User: The target is the uncharacterized Saccharomyces cerevisiae protein YOR238W.

Target sequence: MDEKVELILVPCHSIWKSSSHPSDNSVNLGQLPEYWHLAPFQYEGNDHLAFIKHGLTAIKLLLQRFDTATVIFSGSQTKKEAGAISEAQSYYFLFEKLIRYVMSNDNIDVPNFDNELRLLLKEVKNLLSSQNVNVDELFYGGSITTEEFSLDSFDNLIYSIYRFEEVNKKFPQKITIIGFAFKMPRFISCHAKAIDYPQSNITYIGIDPKPANYNQTQLSKYYDDLVQMEDKNALSLFSSDWYATKDRLLTKKRSRNPFNRTAPYAQNIFCKENGKRIEGIEDDEEYFETKIKCKMPWSSPRQ

Starting nanobody: QLQLVESGGGLVQAGGSLRLSCTASGSDYAMGWFRQGPGKEREFVASISWSGGSTYYADSVKGRFTISRDNAKNTLYLQMNSLKSEDTAVYYCAAGEWYSDLSYDSWGKGTRVTVSS

Predicted complex (target, then binder):
Amino acid sequence: MDEKVELILVPCHSIWKSSSHPSDNSVNLGQLPEYWHLAPFQYEGNDHLAFIKHGLTAIKLLLQRFDTATVIFSGSQTKKEAGAISEAQSYYFLFEKLIRYVMSNDNIDVPNFDNELRLLLKEVKNLLSSQNVNVDELFYGGSITTEEFSLDSFDNLIYSIYRFEEVNKKFPQKITIIGFAFKMPRFISCHAKAIDYPQSNITYIGIDPKPANYNQTQLSKYYDDLVQMEDKNALSLFSSDWYATKDRLLTKKRSRNPFNRTAPYAQNIFCKENGKRIEGIEDDEEYFETKIKCKMPWSSPRQ
Amino acid sequence: QLQLVESGGGLVQAGGSLRLSCTASGSDYAMGWFRQGPGKEREFVASISWSGGSTYYADSVKGRFTISRDNAKNTLYLQMNSLKSEDTAVYYCAAGEWYSDLSYDSWGKGTRVTVSS
Repeated sequence: MDEKVELILVPCHSIWKSSSHPSDNSVNLGQLPEYWHLAPFQYEGNDHLAFIKHGLTAIKLLLQRFDTATVIFSGSQTKKEAGAISEAQSYYFLFEKLIRYVMSNDNIDVPNFDNELRLLLKEVKNLLSSQNVNVDELFYGGSITTEEFSLDSFDNLIYSIYRFEEVNKKFPQKITIIGFAFKMPRFISCHAKAIDYPQSNITYIGIDPKPANYNQTQLSKYYDDLVQMEDKNALSLFSSDWYATKDRLLTKKRSRNPFNRTAPYAQNIFCKENGKRIEGIEDDEEYFETKIKCKMPWSSPRQ
Repeated sequence: QLQLVESGGGLVQAGGSLRLSCTASGSDYAMGWFRQGPGKEREFVASISWSGGSTYYADSVKGRFTISRDNAKNTLYLQMNSLKSEDTAVYYCAAGEWYSDLSYDSWGKGTRVTVSS
């Protein structure tokens, strides 16, 4: 029995529409924006291609670390118009379809994939072939699973840690997060610190959105705007509300739960026994010092 | 909550023009137009960055539709030219904070556009 010690975490950002089919007889592999429930800001950067890059990177790492890693796609049922399907489950379905596609086809030149994504897909196909991977074992054997209750990036981290323990019966000794590069500071400098996860045991692999046909000046402005909006809408908020229990972050979290999901992780100290979240932490530093620091199963031993 | 109010829909002959407007409660949002035709899923039409510097169009409307915004008036526009019968739909304005964790669909109630042949 493999000893799983590493969580490979993929925070999800949208819901793939599995029932959409192309009018031109091609196959839906998530390559077009209309195959996703996208927000208006997710079109400029071709964010849907970044979602695929995140998941394929996670699978690539899993294939290199199969005996010791578990991939978790993390995201809840966040879109009323999509129905009772989570972001995480939609990613799981898409990546199973995509992996079976590359195993069934010699030509994997998918229309509308960009060059970086085409290269990554070829790398994954080569690993699958060279290792004689059984796709049923990859997807149904417990190496790839979902966390479906997260409503923000803090939840993505903490709920996936508890989901990993639920599946593997131990907490992860190390974490690799694969997401947008511009979001790295909120995960590493805010969330991981807020839950006392050792900095030496957590790694972030960032892959940003990429606008098509932008010159260097347009790209620079695009990425500057991303960083500015990340600071305004997320990073600065989490810096003053570490656990997302107050004000704007709590309001945002509630708005992402149109189907009234309640997380089942009974050991999670940020949830009450009735499944409700802890709200209204007034002094986050005091809460950390008294409830979290050196007290989590993953905390470093006291010196 | 962000409020979005669309206007400017109506009946128009094929080949004609219409201008849709959407008034929002702020300017720090990426905004877009979506539409839902009879018996169809809602589909993307166009989007514009919060600054107004970058625009994106569905292939079906490129060259015919122009999205713009006036941040002083917190208003989003869609200029629709060379209208075709397949442009008949309810047109929705949408907005969102860039890369917030908010899974929102701040959507207007829609304005109907009917293109007669």

All structures and binding effects here are computed, not measured, and may be mistaken.

Round 1 is S47A/S106Y. Binder Ser47 grazes target Pro40 and Tyr43, while binder Ser106 has no lasting contact. Is the variant a weaker or stronger partner?

Advisor: Apparently neither, by prediction. Ala47 grazes only target Pro40 and Tyr106 finds no partner, so the serine hydroxyls seem dispensable. The starting design remains the template.

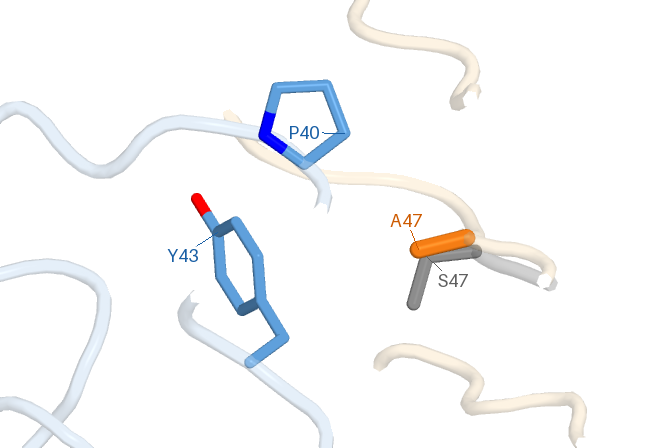
S47A near target Pro40 and Tyr43, with the old side chain gray, the new one orange and target residues blue. Dashes in these pictures mark polar contacts in a single prediction; some don't hold up in repeat predictions, and the text doesn't count them.

User: Round 2 is L102M/S106Y. Binder Leu102 rests against target Lys252. Is binding better, or not?

Advisor: Not better; predicted binding is about unchanged, and the template stays. Met102 meets target Thr78, Ser255 and Arg256, and Tyr106 brushes Ser255. Binder Glu97 loses its salt bridge to target Arg248, which may offset those gains.

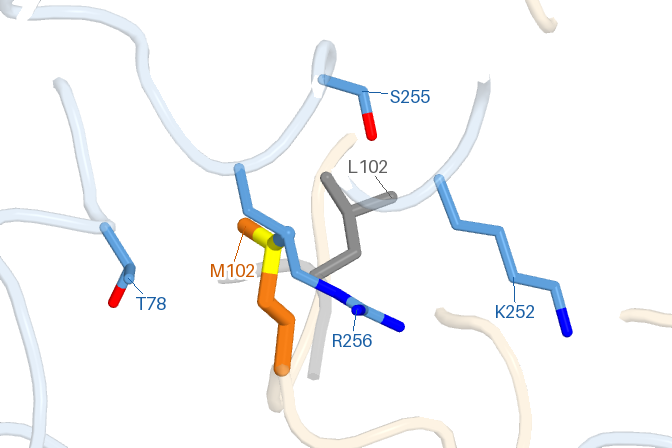
L102M among target Thr78, Lys252, Ser255 and Arg256, with the old binder laid onto the new pose.

User: Round 3, S47Y/S106Y, returns to the serine beside target Pro40 and Tyr43. Where does it land relative to the template?

Advisor: On par, as modelled, so it isn't kept. Tyr47 lies against target Pro40 and Phe41 and hydrogen-bonds to Glu44, but binder Ala30 loses Phe41. The larger ring may simply trade contacts.

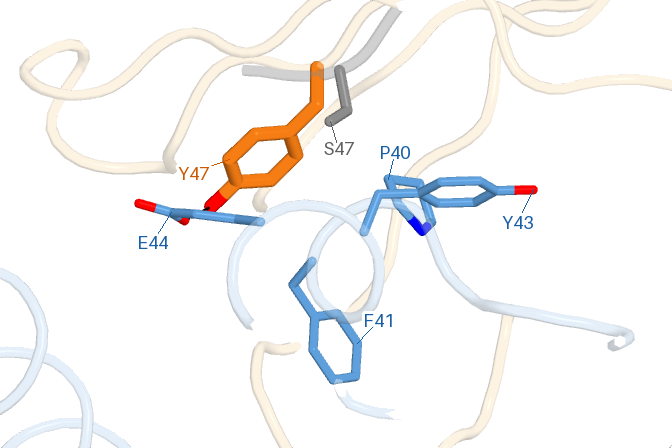
S47Y beside target Pro40, Phe41, Tyr43 and Glu44.

User: Round 4 is W98Y/S106Y. Binder Trp98 sits against target Phe41, Tyr222, Asp225, Leu226 and Met229, with a backbone hydrogen bond to Asn233. Is this positive, negative or null for affinity?

Advisor: Positive, most likely, though the predicted gain is slight. This becomes the template. Tyr98 keeps target Phe41, Met229 and the backbone bond, and binder Tyr104 gains target Arg256. Tyr106 has no steady contact, which hints that position 98 matters more, but neither substitution is tested alone.

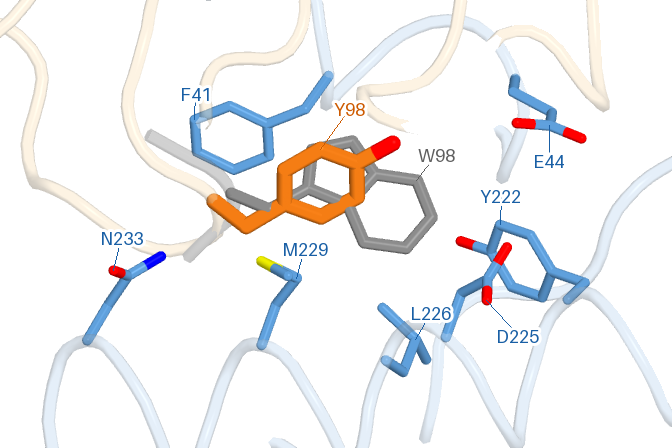
W98Y among target Phe41, Tyr222, Leu226, Met229 and Asn233.

User: Round 5 is S54T/Y98W. Binder Ser54 hydrogen-bonds to target Glu44, and binder Tyr98 touches target Phe41 and Met229. Is this bad news for binding, or good?

Advisor: Bad news: predicted binding suffers, so the template stands. Thr54 touches target Glu44 and Tyr214 without the hydrogen bond, while Trp98 adds target Tyr222. Both the lost bond and the returning tryptophan could contribute.

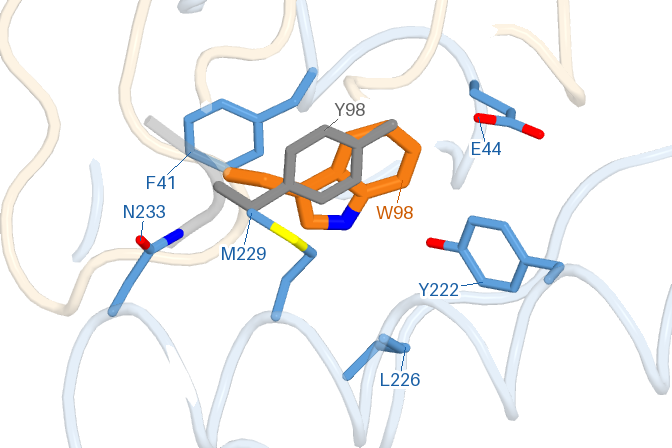
Y98W near target Phe41, Glu44, Tyr222 and Met229.

User: Round 6 is S51R/Y98W. Binder Ser51 only skims target Lys221 and Asp225. Is this a weaker or stronger partner?

Advisor: Neither, the prediction suggests, and it isn't kept. Arg51 forms a salt bridge with target Asp225 and a hydrogen bond with Gln228, and Trp98 regains its broad contacts. Repulsion from nearby target Lys221 may cancel some of the benefit.

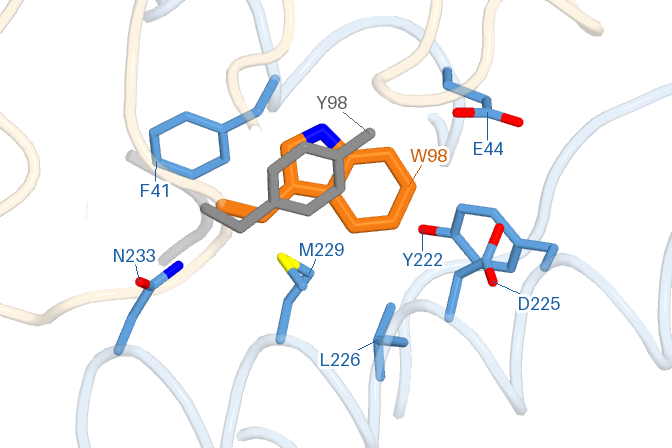
Y98W with target Phe41, Glu44, Tyr222, Asp225, Leu226 and Met229.

User: Round 7 is G96T/Y98W. Binder Gly96 lightly touches target Pro40 and Phe41. Is binding better afterward?

Advisor: Not better; it is computed as about equal, so the template holds. Thr96 settles against target Ala39 and Phe41, but position 98 loses its backbone bond to target Asn233, perhaps an even exchange.

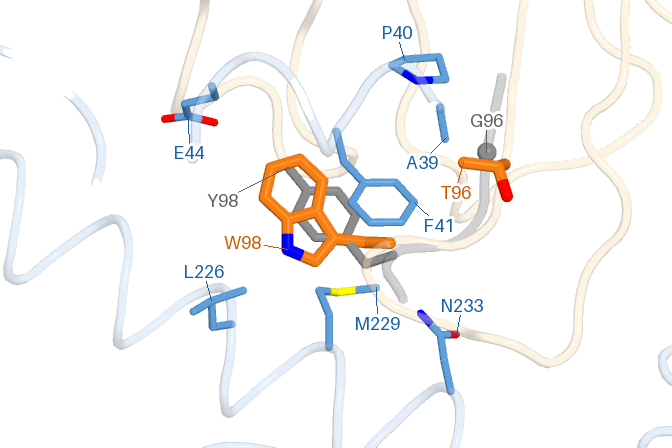
G96T/Y98W beside target Ala39, Pro40, Phe41, Met229 and Asn233.

User: Round 8 is G26T/Y98W. Binder Gly26 makes no stable contact with the target. Where does this land?

Advisor: Below the template in predicted binding, so it is dropped. Thr26 has no steady partner either, and Trp98 makes its original contacts. The contacts don't explain the decline.

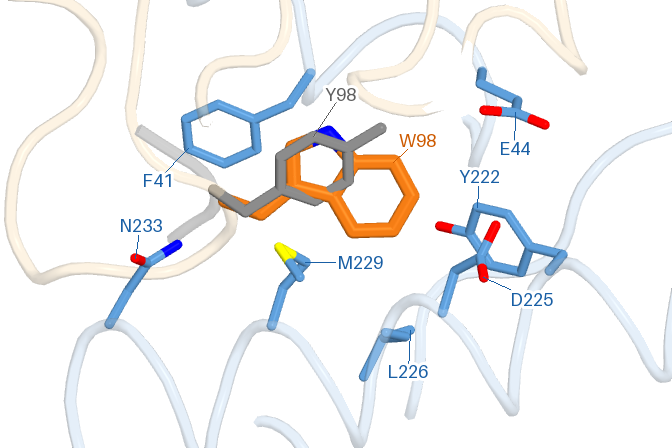
Y98W against target Phe41, Tyr222, Asp225, Leu226 and Met229.

User: Round 9 is E97Q/Y98W. Binder Glu97 touches target Asn233 and forms salt bridges with Arg248 and Lys252. Positive, negative or null for affinity?

Advisor: Negative, most likely, by a large predicted margin, and the template stays. The variant can't be placed reliably on the target, so its contacts are unknown. Other Y98W variants fare much less badly, which suggests that neutral glutamine cannot replace the charge facing those two basic residues.

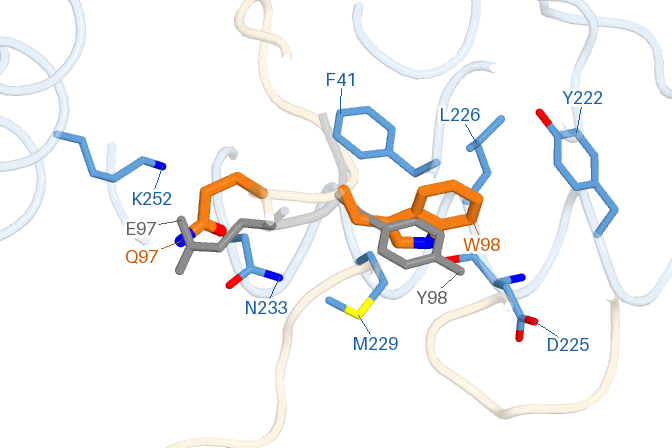
E97Q/Y98W with target Phe41, Met229, Asn233 and Lys252.

User: Round 10 is S49H/S103D. Binder Ser49 has no regular partner, and binder Ser103 just reaches target Thr78. Is this bad news for binding, or good?

Advisor: Good news: predicted binding rises, and both substitutions join the template. His49 hydrogen-bonds to target Asp225, while Asp103 brushes target Arg256. Binder Ala30 also gains target Pro40. Histidine's longer reach plausibly helps, as might an acid near arginine, but their effects aren't separated.

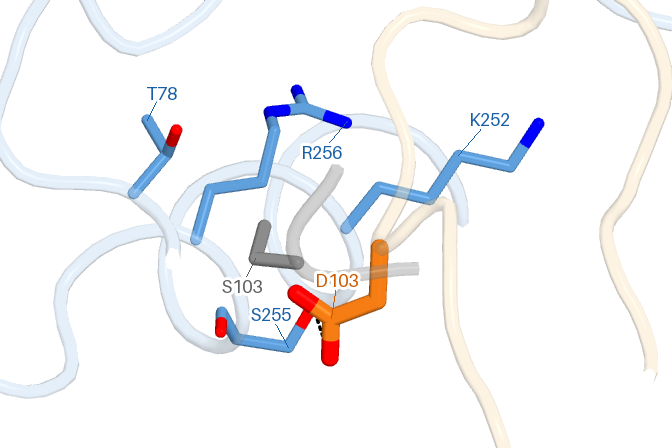
S103D near target Thr78, Lys252, Ser255 and Arg256.

User: Round 11 is Y98F alone. Binder Tyr98 still leans on target Phe41 and Met229. Weaker or stronger?

Advisor: Far weaker, the prediction says, so it is dropped. Phe98 keeps those contacts and adds target Leu226. However, binder His49 switches its hydrogen bond from target Asp225 to Glu44, and binder Ala30 loses target Pro40 and Phe41. Removing the hydroxyl may act indirectly through these neighbors, though the size of the loss is hard to explain.

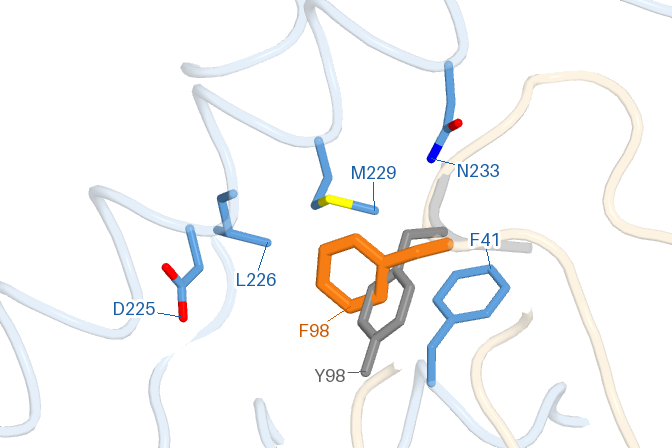
Y98F among target Phe41, Asp225, Leu226, Met229 and Asn233.

User: Round 12 is Y98P/L102T, changing that same tyrosine and the leucine against target Lys252. Is binding better, or not?

Advisor: It's predicted to be worse, and the template stays. Pro98 preserves the tyrosine's contacts, and Thr102 keeps target Lys252 while adding Arg256. Binder Ser54 loses its bond to target Glu44, and binder Glu97 leaves target Asn233. Those losses may matter, but neither substitution can be singled out.

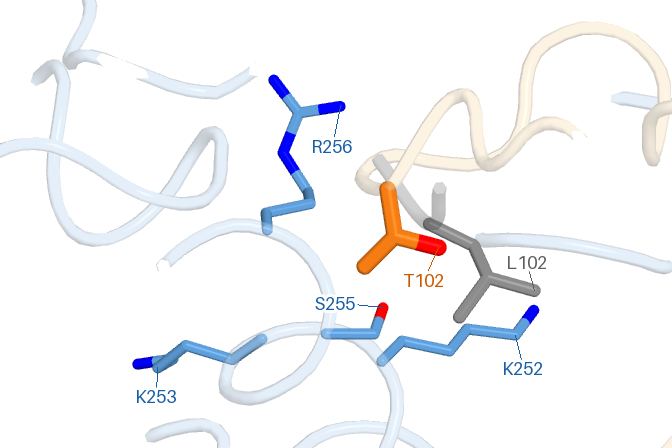
L102T beside target Lys252, Lys253, Ser255 and Arg256.

User: Round 13 is S54R/Y98P/Y104L. In the binder, Ser54 bonds to target Glu44, Tyr98 meets target Phe41 and Met229, and Tyr104 now lacks a steady contact. Where does this land?

Advisor: Above the template, as modelled, and it takes over. Arg54 forms salt bridges with target Glu44 and Asp225, despite nearby Lys221. Pro98 retains the hydrophobic contacts and backbone bond, and Leu104 lies along target Lys252 and Arg256. Bridging two acids and covering long basic side chains could both help, though the three substitutions share the credit.

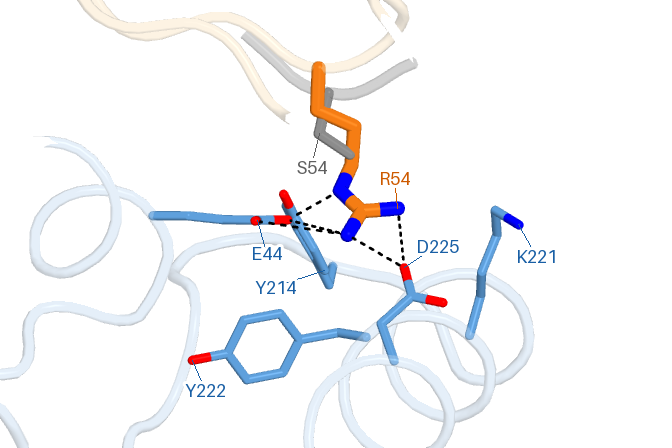
S54R among target Glu44, Tyr214, Lys221, Tyr222 and Asp225.

User: Round 14 is M31T. Binder Met31 makes only glancing contact with target Pro40. Positive, negative or null?

Advisor: Negative, by prediction, so it isn't kept. Thr31 still grazes Pro40, but the binder shifts. Its Asp28 loses a salt bridge to target Lys232, and its Ala30 leaves target Pro40 and Phe41. Methionine may support this loop from within.

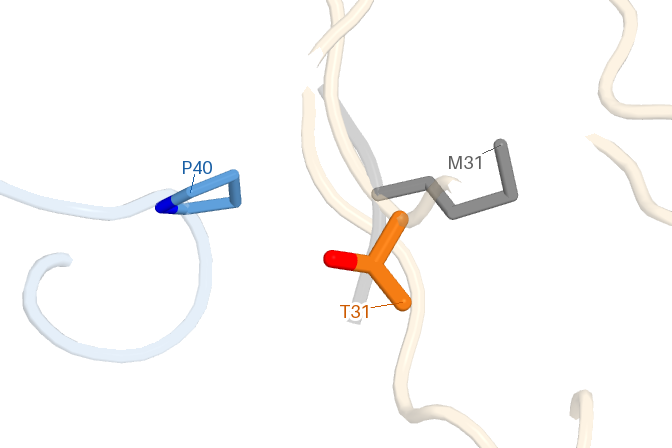
M31T near target Pro40.

User: Which design is best overall, and what does this target want?

Advisor: The round 13 design, S49H/S54R/W98P/S103D/Y104L/S106Y relative to the start, is predicted to bind far better than the original, with moderate confidence in its interface.

Final sequence: QLQLVESGGGLVQAGGSLRLSCTASGSDYAMGWFRQGPGKEREFVASIHWSGGRTYYADSVKGRFTISRDNAKNTLYLQMNSLKSEDTAVYYCAAGEPYSDLDLDYWGKGTRVTVSS

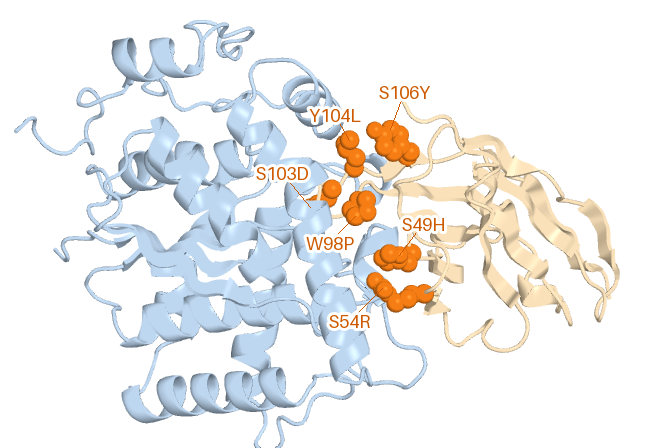
The final complex, with the target pale blue, the binder pale orange and side chains that differ from the start as orange spheres.

The predictions favor matched charges: binder Glu97 facing target Arg248 and Lys252, and binder Arg54 between target Glu44 and Asp225, with binder His49 also bonding to Asp225. Binder Asp28, Asp101 and Asp105 pair with target Lys232, Arg186 and Lys79, respectively, though these acids are never varied.

They also favor hydrophobic cover. Binder Ala30, Pro98 and Tyr99 surround target Phe41, binder aromatics at 34, 44 and 56 meet target Tyr43, and binder leucines at 102 and 104 line target Lys252 and Arg256. Position 98 accommodates tyrosine or, with suitable accompanying substitutions, proline.

They disfavor phenylalanine at 98, threonine at 31 and probably any loss of charge at 97. Extra contacts alone bring little predicted benefit when they displace existing ones.